User: A loop phenylalanine, with a lysine next to it, marks the binding site on this target, a peptidylprolyl isomerase from an unclassified Catenovulum.

Target sequence: MVLYAGAKKSTKPQYATVQHILSRNPDRIAEAQKQLEKGAKFEMLARKYSNCPSAKKGGDLGEFKRGVMVKPFENAVFNGKIGEIVGPIKTKFGYHLIKINFLR

The starting design, an 87-residue minibinder: EENIYKLLGKEFKEELKKQDPEFKKNAKENFKEMMEEEPFGAIVMYFPFLGNPKAMKILSKMSKKQRKELVKEFKKNYKEIIKILSQ

Folding the sequences together gives this model.
């Protein structure tokens, strides 16, 4: 592979918009994940299974900049792809399923 | 006249009071440790109105210096936050 010198421009995303489902109970996360595989809407599963206050908004966390969230969450989001559901991701808050809606 | 750090601290405490007891119990166990390890990230993740676009925008725009000031404000409120989490 050939890389041209001095023309490299940062394309690393700096902002993300995500939804998440959070529970300290891994069985609830596993059930939500099973329902996602069956085609259930992420927003409905967040309302049903998530223990985060964002559950009432379908798990929507709004837009945030790289460097804002705790590292395991941030790494999962910014190493992922738009449209991907990543997880379960373990943080000190519990287990997360994260839907990556936008990276810019 | 309150500055943005005191306003966010006040809003954090008021929203935290509204959370159910199980959320508060679990947060109490981890809040102390997280404030030592990743204090700004802990404040963001314990912000009880996650999904508030205005709050997230404010937090995302903070400079390194502003983040230190927010952390300092939350550390001043540490005992009160723990008291809320114990209720």

How do the two meet?

Expert: The binder's second helix faces target R24 and K92, while its third lies against a nonpolar stretch that includes target V68, M69, V70 and F93. Every structure and binding effect described here is computed, not measured. Each variant is compared with the template, the best design up to that point.

User: What happens with E to I at position 38 and S to M at position 60?

Expert: The pair is computed to be strongly unfavorable. In the template, binder E38 and S60 hydrogen-bond to the target backbone at K71 and K65, respectively. Neither new side chain can do that, which may be why the variant has no reliable placement.

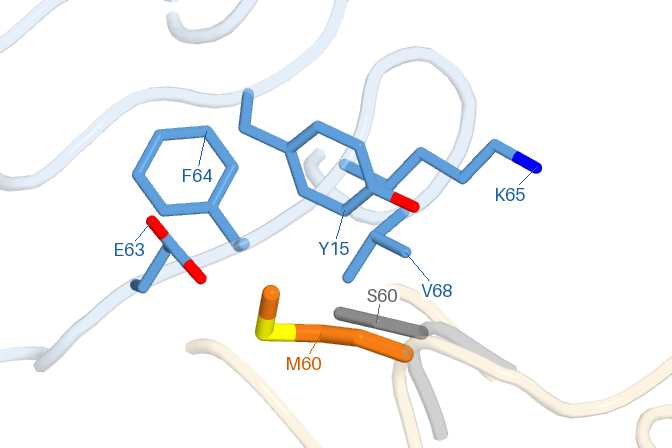
S to M at position 60 near target F64 and K65, with the old side chain gray, the new one orange and target residues blue. Dashes in these pictures mark polar contacts in a single prediction; the text counts only contacts that most of the models share.

User: And V to L at position 44 with R to K at position 67?

Expert: This variant is less likely to bind, by the model. Binder V44 rests against target V68 and M69, and binder R67 hydrogen-bonds to the backbone of target G67. Both mutations are conservative, yet the binder's position becomes uncertain, and their effects cannot be separated.

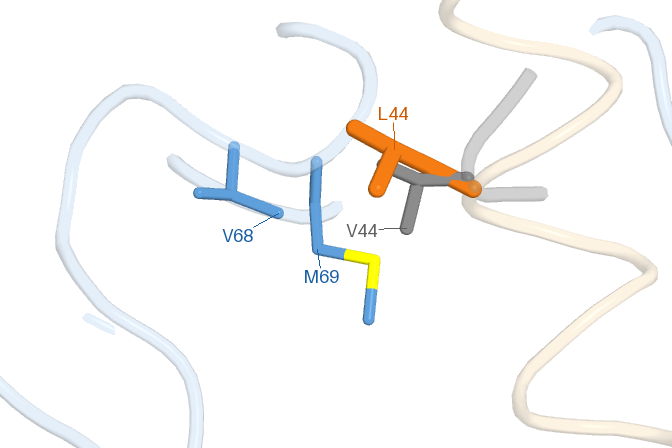
V to L at position 44, beside target V68 and M69.

User: What about N to Y at position 30 and G to L at position 41?

Expert: Together they are expected to reduce affinity. Binder N30 hydrogen-bonds to the backbone of target K92, and binder G41 grazes target V68 and V70. Larger side chains may not fit, though there is no dependable structure to confirm it.

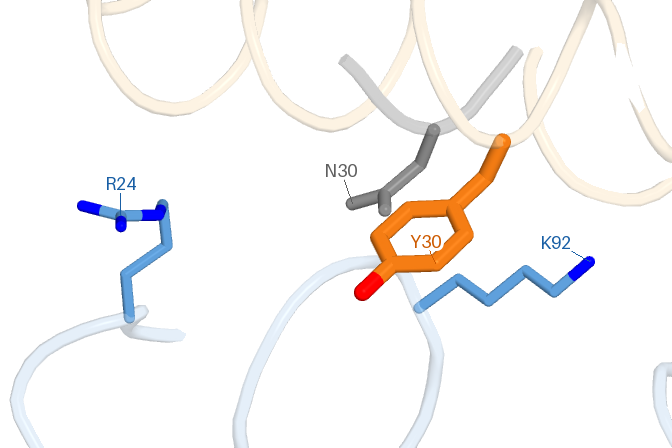
N to Y at position 30, near target R24 and K92.

User: Y to H at position 46, plus R to E at position 67?

Expert: That combination is computed to be unfavorable. It shrinks the ring lying against target F93 and removes the hydrogen-bond donor for target G67. Either could matter, but the new contacts are too uncertain to read.

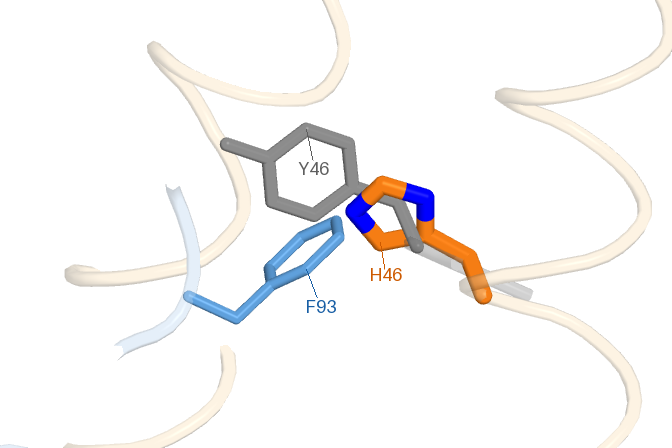
Y to H at position 46, beside target F93.

User: How do N to D at position 26 and F to M at position 49 fare?

Expert: They are expected to enhance affinity, and this variant becomes the template. At binder position 26, a hydrogen bond to target R24 becomes a salt bridge. Binder F49 has no consistent contact, whereas M49 nestles against target L22, C52 and F93 and forms a backbone hydrogen bond with target S54.

The binder also shifts: its Q19 reaches target P53, its M45 reaches target F73, and its P48 replaces L50 against target L61. Charge pairing and methionine's flexibility may both help, but neither mutation is tested alone.

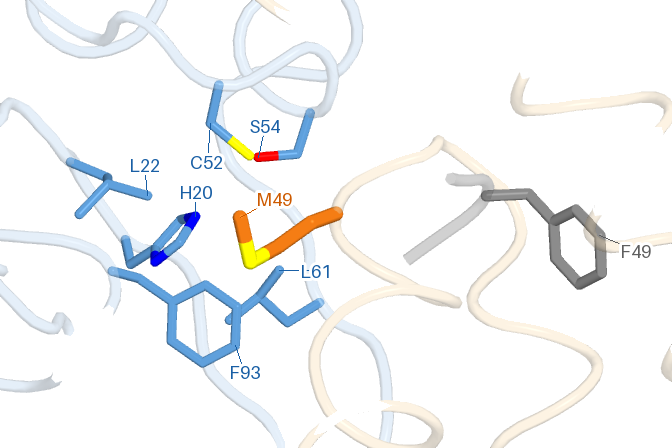
F to M at position 49 among target H20, L22, C52, S54 and F93, with the old binder laid onto the new pose.

User: What of G to D at position 51 and P to L at position 53?

Expert: Predicted affinity is about the same, so the template stays. Binder D51 trades a backbone hydrogen bond to target K57 for a salt bridge, and binder L53 sits closer against target L61 and G62. Binder M56 loses target M69, which might offset these gains.

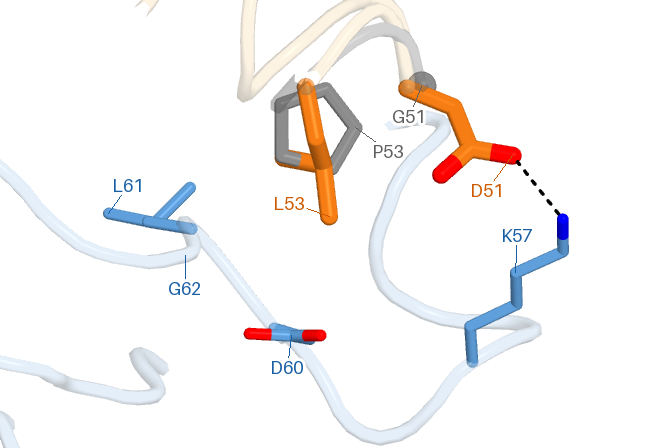
G to D at position 51 and P to L at position 53, near target K57, L61 and G62.

User: And F to Y at position 40 with R to D at position 67?

Expert: By the model, binding is less likely. Binder F40 lies against target V68, but tyrosine only brushes it, and binder D67 loses the arginine's now faint contact. Binder V44 and M56 also leave target M69. The added hydroxyl may suit this nonpolar patch poorly, or the charge reversal may be responsible.

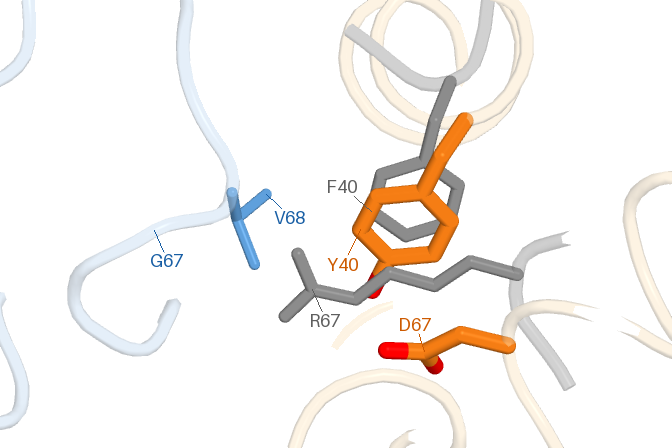
F to Y at position 40 and R to D at position 67, near target G67 and V68.

User: E to P at position 38 and M to I at position 56?

Expert: These are expected to reduce affinity greatly. In the template, binder E38 touches target V70, and binder M56 touches target F64 and M69. The variant finds no trustworthy arrangement, perhaps because proline constrains the loop or branched isoleucine fits badly.

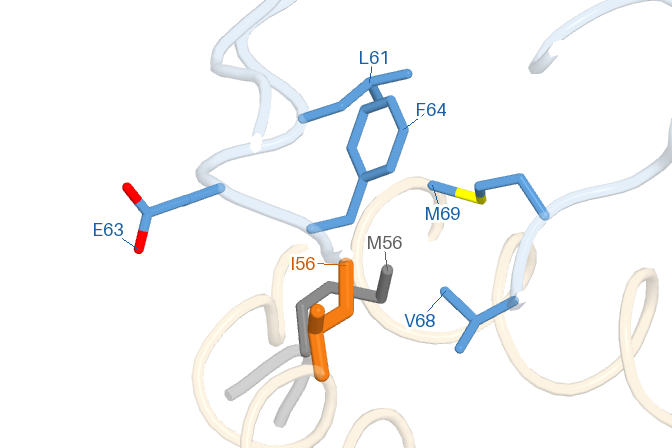
M to I at position 56, near target L61, F64 and M69.

User: What does E to K at position 14 do?

Expert: It is computed to be roughly neutral and is not kept. Neither side chain on this first helix holds a target contact, which probably explains the tolerance.

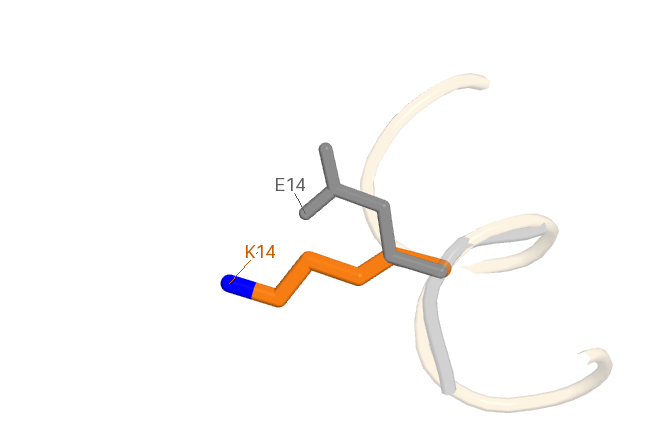
E to K at position 14, with no target residue close enough to draw.

User: And E to R at position 37?

Expert: The mutation is computed to be unfavorable. Binder E37 forms a salt bridge with target K92, while arginine puts a positive charge beside that lysine. Attraction apparently turns into repulsion.

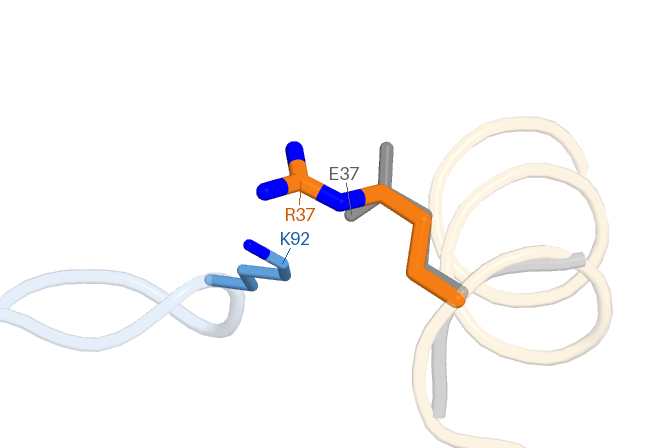
E to R at position 37, beside target K92.

User: How about P to A at position 48?

Expert: This variant is far more likely to bind, by the model, and becomes the template, retaining D26 and M49. Both side chains touch target L61. Binder G51 loses its bond to target K57, and binder M56 leaves target F64 and M69, so the contacts do not explain the gain. Alanine may steady the third helix by restoring the backbone NH that proline lacks.

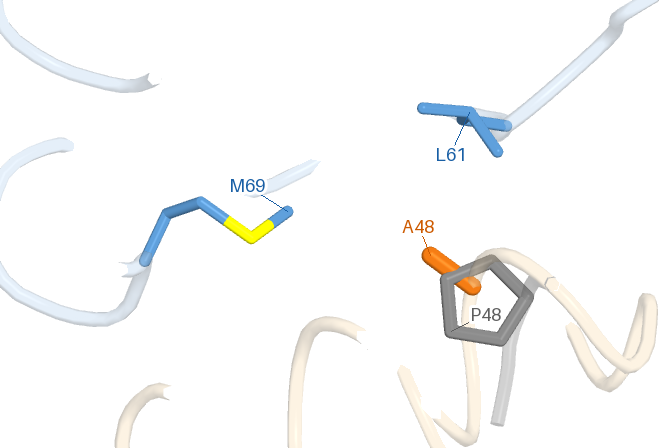
P to A at position 48, near target L61 and M69.

User: F to R at position 23, together with E to N at position 33?

Expert: The two are computed to be highly unfavorable. Binder R23 keeps the phenylalanine's contact with target P53 and adds a hydrogen bond to the backbone of target N51. However, binder position 33 loses its salt bridge to target K92, as does binder D26 to target R24. Those losses plausibly outweigh the new bond.

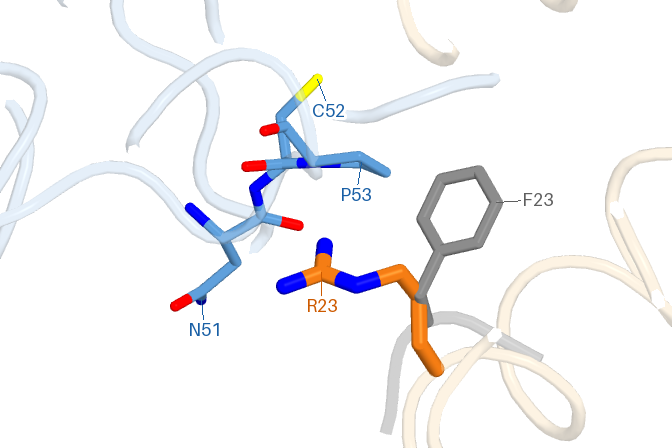
F to R at position 23, near target N51, C52 and P53.

User: What about Y to I at position 46?

Expert: It is expected to reduce affinity. Isoleucine still touches target F93, and binder N30 and M34 gain contacts, but a branched side chain seems a poor substitute for tyrosine against that ring.

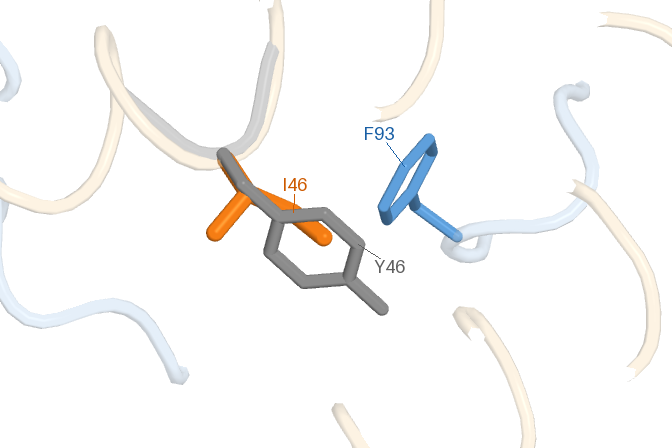
Y to I at position 46, beside target F93.

User: And A to L at position 48?

Expert: Binding becomes far less likely, by the model. Leucine keeps target L61 and also reaches target F64 and M69, but the hydrogen bonds from binder M49 to target S54 and binder S60 to target K65 disappear. The extra bulk may wedge the surfaces apart.

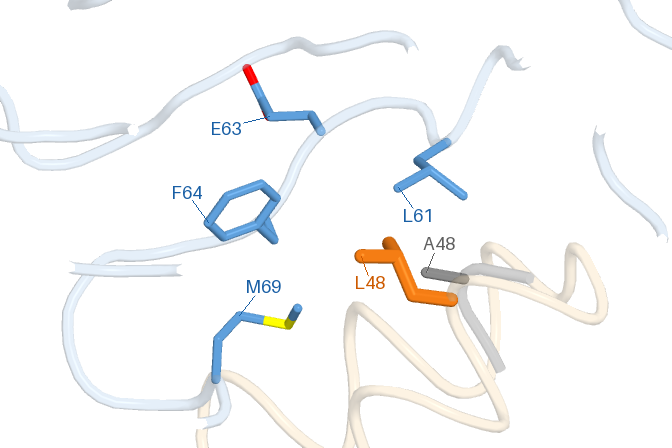
A to L at position 48, among target L61, F64 and M69.

User: E to D at position 33?

Expert: Expected affinity is essentially unchanged, and the template keeps E33. The shorter aspartate only skims target K92, suggesting that this salt bridge is dispensable, at least while the negative charge remains.

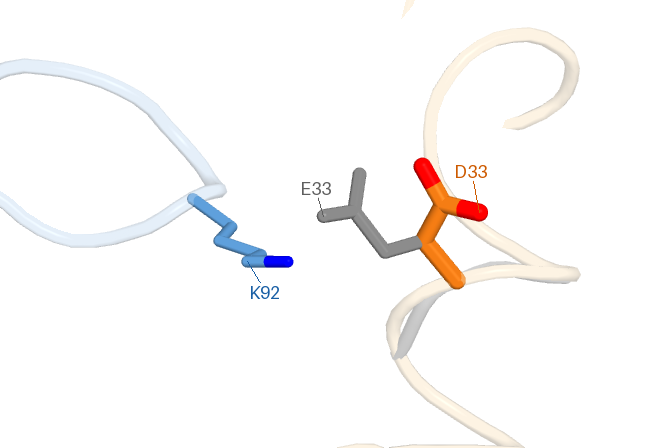
E to D at position 33, beside target K92.

User: What comes of Y to F at position 46?

Expert: It is computed to be unfavorable. Without the hydroxyl, the ring no longer stays against target F93, and binder M49 moves from target H20 to L22. The hydroxyl may help position the ring, although no hydrogen bond to the target is evident.

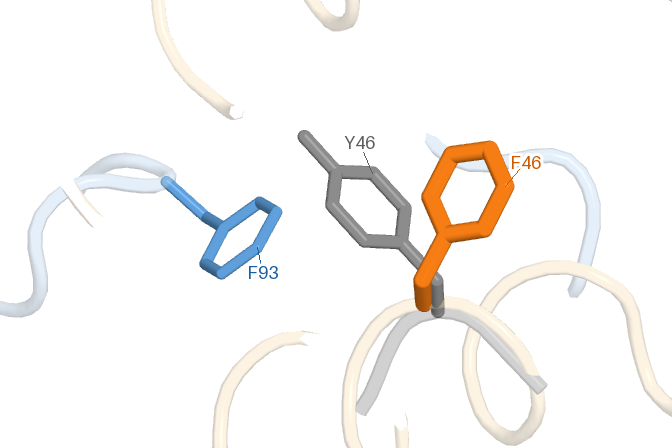
Y to F at position 46, near target F93.

User: And E to I at position 33 with Y to V at position 46?

Expert: This pair is expected to reduce affinity. The new side chains still touch target K92 and F93, respectively, but the salt bridges from binder positions 33 and 26 are gone. Lost charge pairing and the missing tyrosine could each contribute.

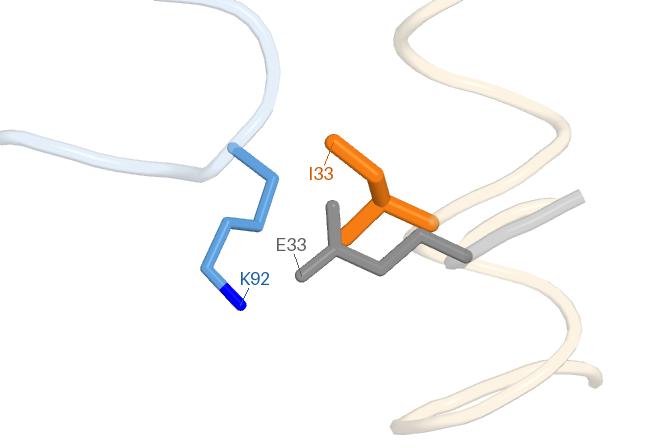
E to I at position 33, beside target K92.

User: Which design comes out best, and what does this target want?

Expert: The best carries N to D at position 26, P to A at position 48 and F to M at position 49. By the model, it is far more likely to bind than the starting design, and its interface is predicted with confidence.

Final sequence: EENIYKLLGKEFKEELKKQDPEFKKDAKENFKEMMEEEPFGAIVMYFAMLGNPKAMKILSKMSKKQRKELVKEFKKNYKEIIKILSQ

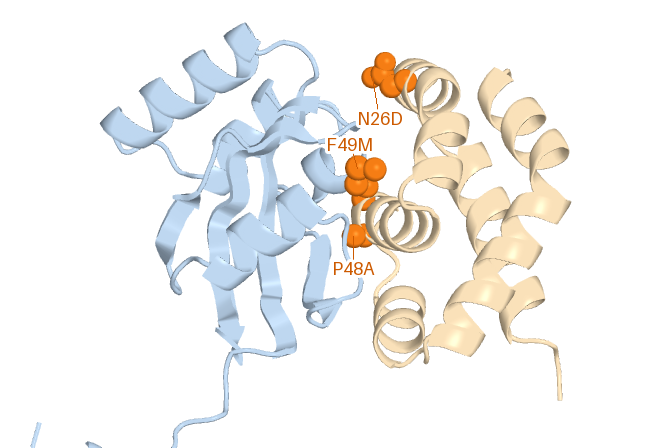
The whole final complex, with the target pale blue, the binder pale orange and the side chains that differ from the start as orange spheres.

The predictions favor a largely nonpolar third helix. Binder F40, V44 and M45 cover target V68, M69, F73 and F93, and flexible M49 reaches target H20, C52 and F93. At binder position 46, tyrosine does better than phenylalanine or isoleucine. At position 48, facing target L61, small, helix-friendly alanine does far better than proline or leucine.

On the second helix, they favor acidic side chains opposite the target's positive charges: binder D26 for target R24 and binder E37 for target K92, with either acid at position 33. They disfavor a positive charge at position 37, and bulk that adds contacts at the cost of hydrogen bonds to the target backbone.